The target was a bacterial protein with a MarR-type helix-turn-helix domain. Its site was largely helical, with a hydrophobic patch bordered by polar and charged side chains and by neighbouring loops.

Target sequence: MNLEDEIKQKSFTSPYHRMAVNIMFTGNWLHKELASTVRPFGVSLQQHNVLSILRGQHPNPCMLGVIQERMLDRESNATRLVDKLLEKGLVSRCQCPDNRRKVDIVITEKGLELLKQIDSVIKDFQSRFGHLTEEEATLLGNLLDKVRQR

The starting design, a 65-residue minibinder: DDRPPLRAAAEYFLRKAIESEERMAARVAAGLDPDDPATYIDDENDEVLYRQYMSNYRMLMRMAQ

Here is the predicted structure of the unmutated complex.
């Protein structure tokens, strides 16, 4: 279905207005598709992002404030996300003798294995764009970059 | 004049935001943990989607002024 059918309204006269609305709609659509892809593994996209950050530093622990800083969605609450991951055994707390009141977090072997499974499913997600040629996908990516330039 | 279709698009995102808020409220009222993906209604991550839909709504209303 095209944008106008999805929003249930008549067409725009300006292609720039239609483009802006379509970017917003498509971004929401993509977020939902990715969240649905990882949900069978028992994690939200934000929880997945925390695990990815911690894997990037493994085996070194990561302070909670650093996790918060590196989140893709800066409005996410890293404390709540980490608490949920602790409950699931996907991360653990690490004592830092040098830093009072600091919480150091490290991904567990269970968390690393979960990420490996998710990596495979996310790699397969690309097949859902098989209706686009590689040339079309490249052009769209370049045009999206151009939209943000001044 | 694209003010009417821009306002219609804004209203679409506002409806989506209200739906997200209602799903979150329903899960809380049922005693479910809204942060647990197993409790999502229709696979929707409503905490994030609510913020995105409201941002879209506000932007489109500004464009339609």
């Amino acid at each position: 279905m095209n944008l106008e059918d999805e929003i249930k309204q008549k067409s725009f006269t300006s292609p720039y207005h239609r483009m802006a609305v379509n970017i917003m709609f498509t971004g929401n659509w993509l977020h939902k598709e990715l969240a649905s892809t990882v949900r069978p593994f028992g994690v939200s996209l934000q929880q997945h992002n925390v695990l990815s950050i911690l894997r990037g530093q493994h085996p070194n622990p990561c302070m909670l404030g650093v996790i918060q800083e590196r989140m893709l969605d800066r409005e996410s609450n890293a404390t709540r996300l980490v608490d949920k991951l602790l409950e699931k055994g996907l991360v653990s707390r690490c004592q830092c003798p040098d830093n009072r009141r600091k919480v150091d977090i490290v991904i567990t072997e269970k968390g690393l294995e979960l990420l490996k499974q998710i990596d495979s499913v996310i790699k397969d997600f690309q097949s859902r764009f098989g209706h686009l040629t590689e040339e079309e996908a490249t052009l769209l990516g370049n045009l999206l970059d151009k939209v943000r330039q001044r | 004049d694209d003010r009417p279709p821009l306002r219609a698009a804004a209203e679409y995102f506002l409806r989506k935001a209200i739906e997200s808020e209602e799903r979150m409220a329903a899960r809380v009222a049922a005693g479910l943990d809204p942060d647990d993906p197993a409790t999502y209604i229709d696979d929707e991550n409503d905490e994030v989607l609510y913020r995105q839909y409201m941002s879209n709504y506000r932007m489109l209303m500004r464009m339609a002024q």

All structures and outcomes described here came from computational prediction rather than measurement. Each step edited the best design so far, called the parent sequence, and only predicted improvements were carried forward.

## Step 1: R51→K + M59→I

In the binder's second helix, R51 formed a salt bridge with target D73 and touched E75, while M59 lay against target M24. This variant was predicted to bind less tightly than the parent sequence. I59 still met M24, but K51 lost the bridge and only grazed E75. Lysine's shorter reach may have mattered, although neither edit was tested alone.

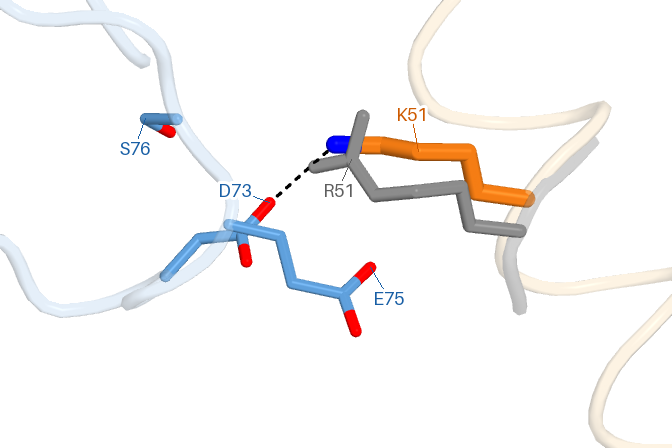
R51→K, with the old side chain gray, the new one orange, and target D73, E75 and S76 blue. Dashes in these pictures mark polar contacts in a single prediction; only those that persist from model to model count as bonds in the text.

## Step 2: D2→L + N45→D

Binder D2, in the first helix, touched target F12 and hydrogen-bonded to T13, S14 and H17; binder N45 bonded to target Q46. The edited complex was modelled as about as stable as before. L2 rested against T13, S14 and H17, and D45 bonded to target H31. New contacts perhaps offset the lost bonds.

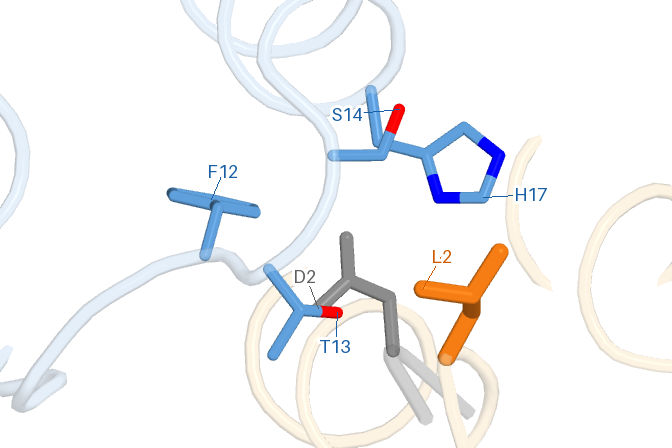
D2→L beside target F12, T13, S14 and H17.

## Step 3: A9→V + L60→A

Binder A9 and L60 met target V21 from different helices, and L60 also touched M24. Following these edits, predicted binding was reduced. V9 added target F12, whereas A60 had no lasting contact. Either crowding at position 9 or lost hydrophobic packing at 60 could have contributed.

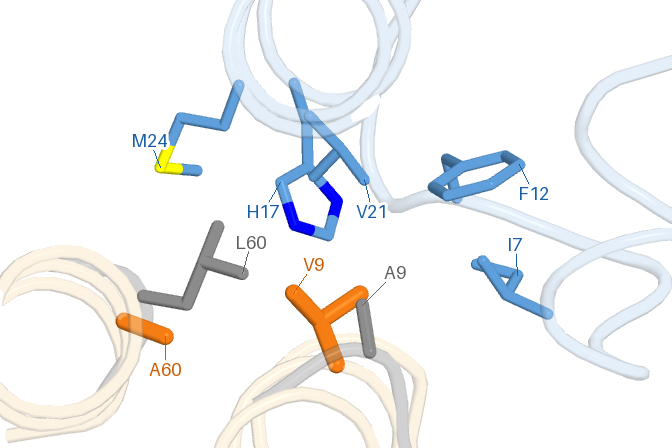
A9→V + L60→A near target F12, V21 and M24.

## Step 4: D43→N

Binder D43, in the second helix, formed a salt bridge with target R39. With the edit in place, computed affinity was essentially unchanged. N43 hydrogen-bonded to the same arginine, suggesting that a neutral polar partner sufficed.

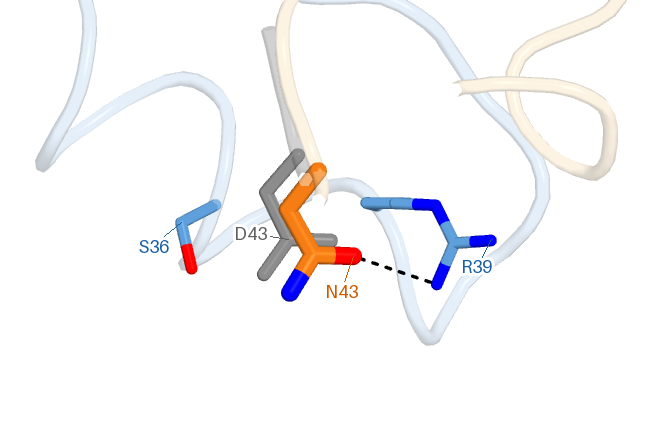
D43→N beside target S36 and R39.

## Step 5: A8→L + Y53→W

Binder A8 touched target Q9, and binder Y53 lay against target N28. Predicted affinity stood far below that of the parent sequence. L8 scarcely met Q9, W53 stayed against N28, and binder L6 and L49 lost target F12 and H31, respectively. Added bulk at either position may have disturbed the fit.

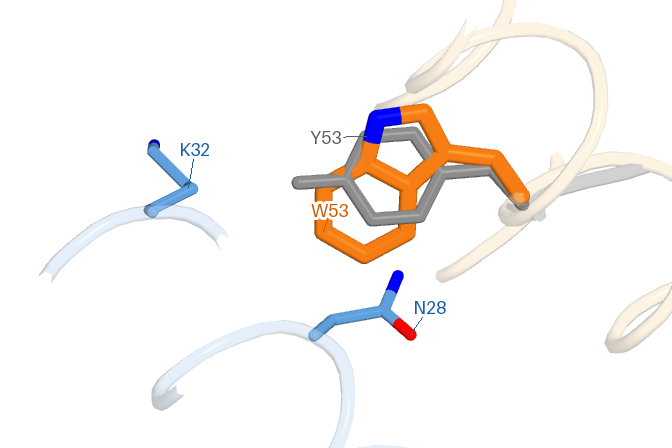
Y53→W beside target N28 and K32.

## Step 6: F13→P

Binder F13, in the first helix, rested on target M24 and F25. The variant was expected to bind far more weakly than the parent sequence. P13 made no persistent contact. Proline removed the aromatic surface and, lacking a backbone amide hydrogen, probably disrupted the helix too.

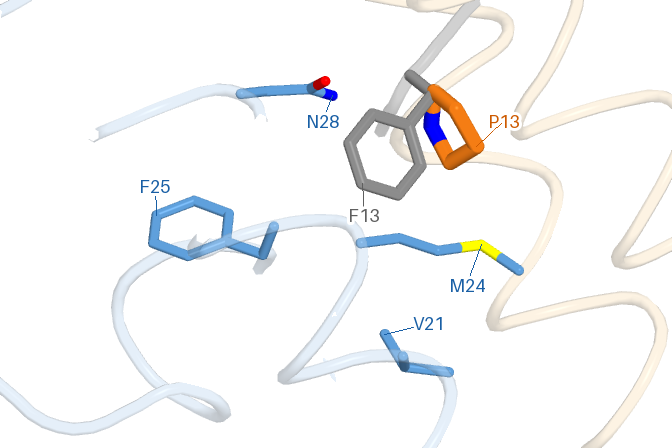
F13→P near target V21, M24, F25 and N28.

## Step 7: F13→W + P37→A

Binder F13 met target M24 and F25, while P37, early in the second helix, met target V43 and S44. This variant was predicted to bind about as tightly as the parent sequence. Both replacements kept those partners, and W13 also touched target V21 and hydrogen-bonded to N28. The patch apparently accepted a larger aromatic ring.

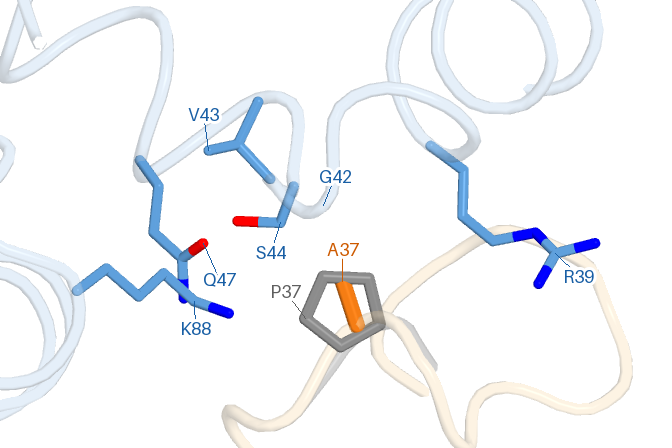
P37→A among target R39, V43, S44 and K88.

## Step 8: V48→N + M63→N

In the second helix, binder V48 sat against target H31 and Q46, and M63 brushed target H17 and A20. The edited complex was modelled as much less stable. N48 kept only marginal contacts and N63 none that lasted. Asparagine's polarity and low helix propensity could have hurt at either position.

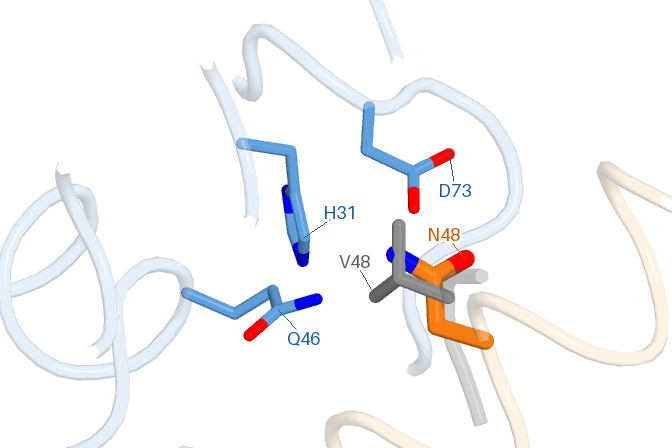
V48→N near target H31, Q46 and D73.

## Step 9: L60→F

Binder L60 nestled against target V21 and M24. Following the edit, predicted binding was greatly reduced. F60 kept both partners and added target A20, so the contacts alone did not explain the loss. The rigid ring may have fitted poorly in a space suited to leucine.

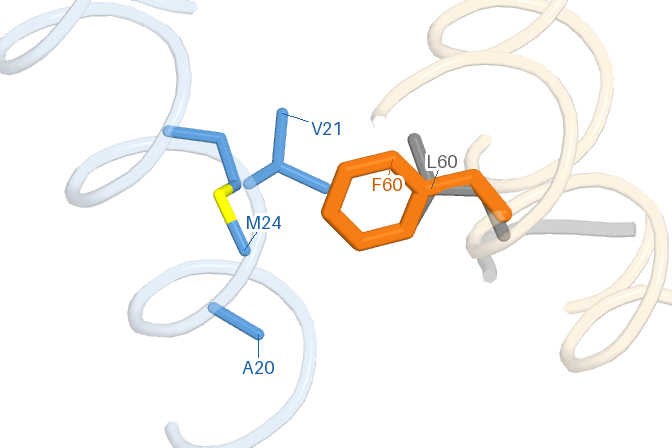
L60→F beside target A20, V21 and M24.

## Step 10: A9→V + E44→N

Binder A9 touched target V21, and binder E44 touched target K32. Once both edits were present, computed affinity was lower. N44 hydrogen-bonded to K32, and V9 additionally reached target I7, Q9 and F12. Binder D2 lost its bonds to target T13, possibly reflecting a displaced first helix.

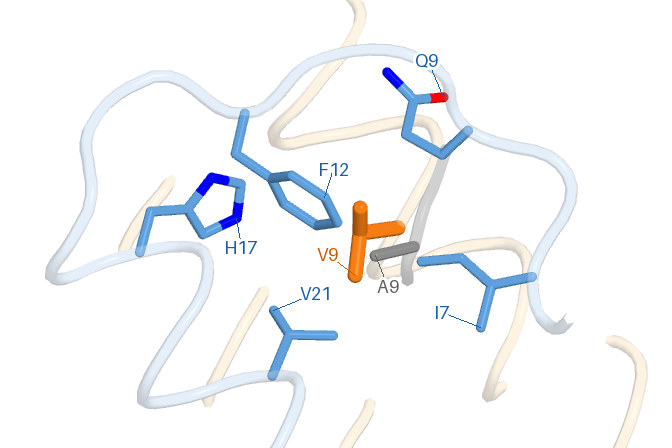
A9→V among target I7, Q9, F12 and V21.

## Step 11: A9→V

Binder A9, which lay against target V21, was now edited alone. Predicted affinity stood below that of the parent sequence. The extra contacts with target I7, Q9 and F12 recurred, as did the losses at binder D2. Valine thus sufficed for a predicted penalty, probably because its branched side chain crowded a close approach.

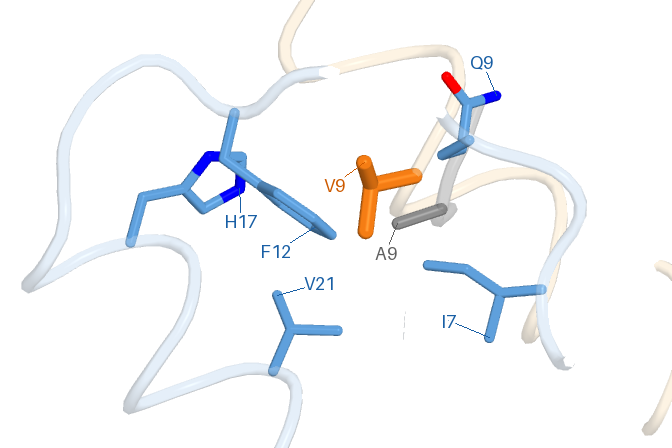
A9→V with target I7, Q9, F12, H17 and V21.

## Step 12: V48→Y

Binder V48 contacted target H31 and Q46. Binding was expected to be on par with that of the parent sequence. Y48 kept H31 and exchanged Q46 for target D73, while binder Q52 lost its bond to target N28. The position seemed to tolerate a larger side chain that still offered nonpolar surface.

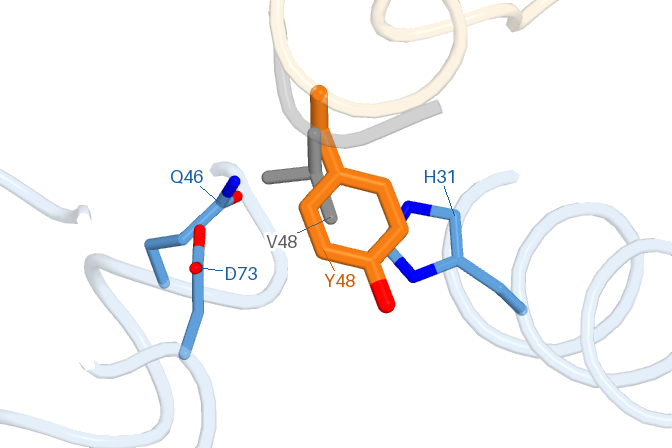
V48→Y near target H31, Q46 and D73.

## Step 13: N56→G

Binder N56 touched target M24 and hydrogen-bonded to N28. The edited complex was modelled as far less stable. G56 lost the bond and hardly reached M24, and the binder's distant loop lost salt bridges to target R80 and K84. Glycine likely both removed an anchor and loosened the second helix.

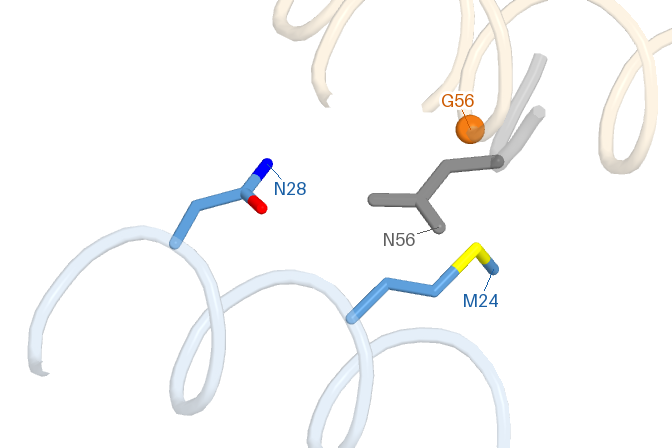
N56→G beside target M24 and N28.

## Step 14: E47→N + L49→R

In the second helix, binder E47 skimmed target Q46 and R80, while L49 lay against target H31 and K32. Following these edits, predicted binding was reduced. N47 had no steady partner, and R49 hydrogen-bonded to H31 and the backbone of target N28. Those bonds may not have repaid the lost leucine packing, though the edits' effects were not separated.

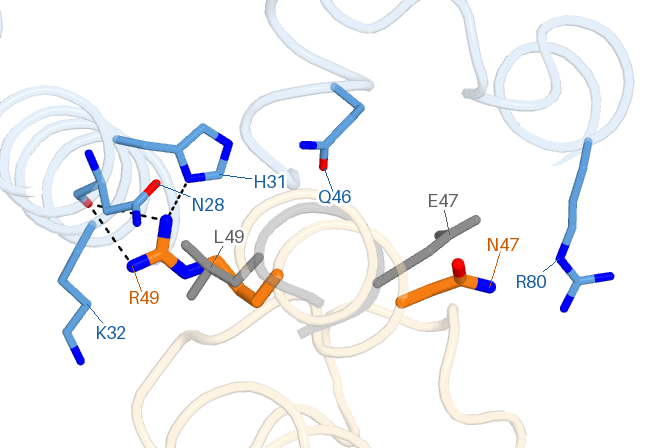
E47→N + L49→R near target N28, H31, K32, Q46 and R80.

## Step 15: D2→N + E44→A

Binder D2 hydrogen-bonded to target T13, S14 and H17, and E44 met target K32. With both edits present, computed affinity was about the same. N2 kept bonds to T13 and S14, A44 made only glancing contacts, and binder D42 gained a salt bridge to K32. Neither original charge appeared essential.

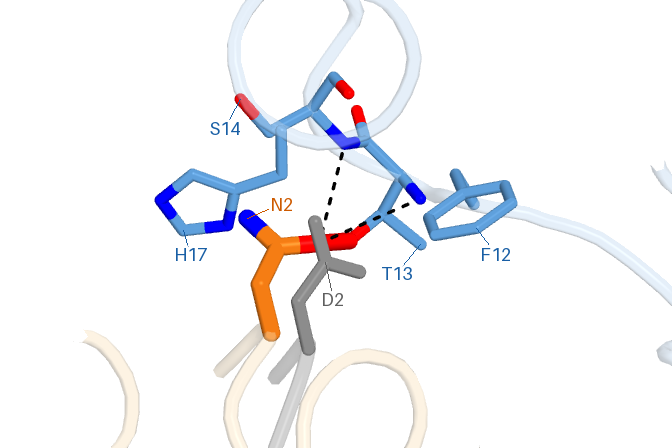
D2→N beside target F12, T13, S14 and H17.

## Step 16: S20→T + V28→A

Binder S20 and V28, both in the first helix, had no sustained contact with the target. Predicted affinity stood above that of the parent sequence, and both edits were carried forward. Neither new residue engaged the target, but binder D35, D46 and V48 gained contacts with target Q47, H31 and D73, respectively. An indirect adjustment of the fold was plausible, with neither edit individually creditable.

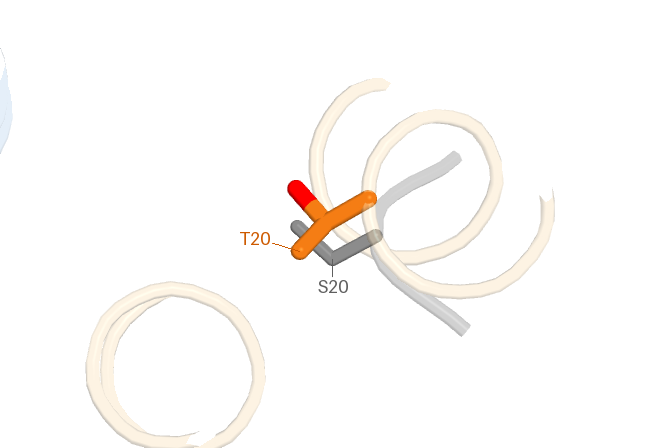
S20→T, with no target residue close enough to be drawn.

## Step 17: A9→I + F13→Y

In the new parent sequence, A9 still met target V21, and F13 met target M24 and F25. The variant was expected to bind far more weakly. I9 also reached target I7, Q9 and F12, while Y13 retained only a faint contact with F25. Crowding like that inferred for valine, or the cost of burying a hydroxyl, could have been responsible.

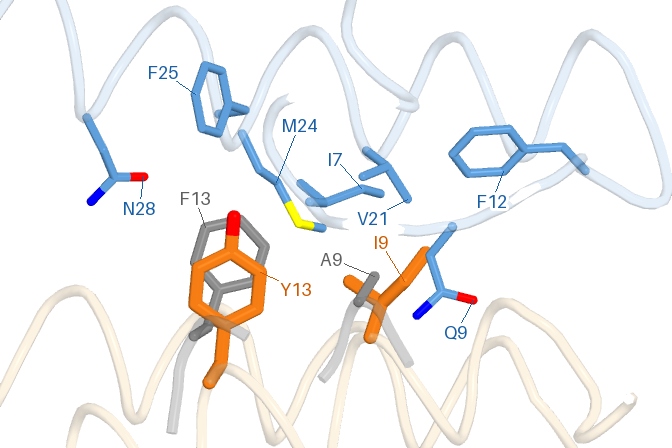
A9→I + F13→Y near target I7, Q9, F12, V21, M24 and F25.

## Step 18: P37→D

Binder P37 now rested against target G42, V43 and S44. This variant was predicted to bind more tightly than the parent sequence, and the edit was kept. D37 formed a salt bridge with target K88, and the binder backbone gained hydrogen bonds to target K84 and R39, although binder D33 lost its bridge to K84. Since alanine here had accompanied no gain, the likely benefit was a negative charge facing a basic surface, together with local repositioning.

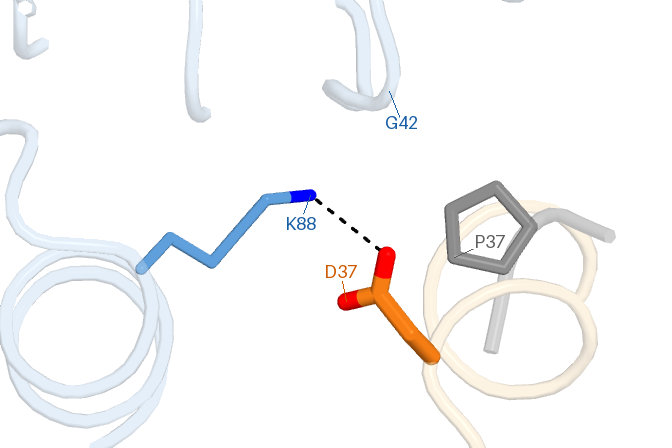
P37→D near target G42 and K88, with the old binder laid onto the new pose.

## The resulting design and the target's preferences

The best design carried S20→T + V28→A + P37→D and was predicted to bind far more tightly than the starting design.

Final sequence: DDRPPLRAAAEYFLRKAIETEERMAARAAAGLDPDDDATYIDDENDEVLYRQYMSNYRMLMRMAQ

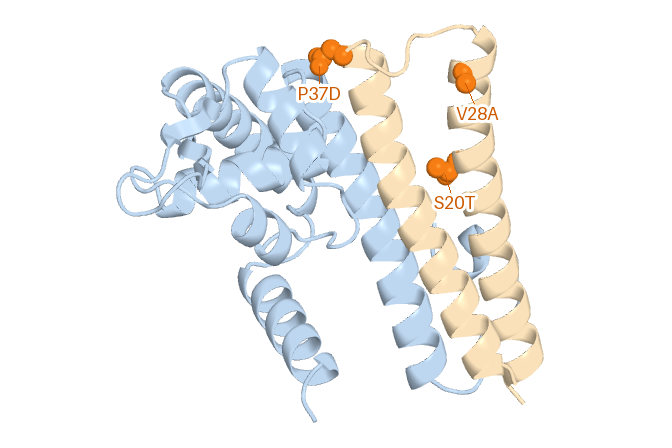
The final complex, with the target pale blue, the binder pale orange, and side chains that differ from the start as orange spheres.

The predictions favored a closely fitted hydrophobic face over target V21, M24 and F25: a small alanine at binder position 9, phenylalanine or possibly tryptophan at 13, and leucine at 60. Beside it, they favored binder N56 hydrogen-bonding to target N28. Paired edits suggested, less firmly, nonpolar surface at binder positions 48 and 49 against target H31, and arginine at 51 facing target D73 and E75.

At the edge, the predictions favored aspartate at binder position 37 opposite target K88, on a scaffold carrying T20 and A28, while binder positions 2, 43 and 44 tolerated losing their charge. They disfavored branched bulk at 9, phenylalanine at 60, proline at 13 and glycine at 56. Around the hydrophobic patch, fit appeared to matter more than additional contacts.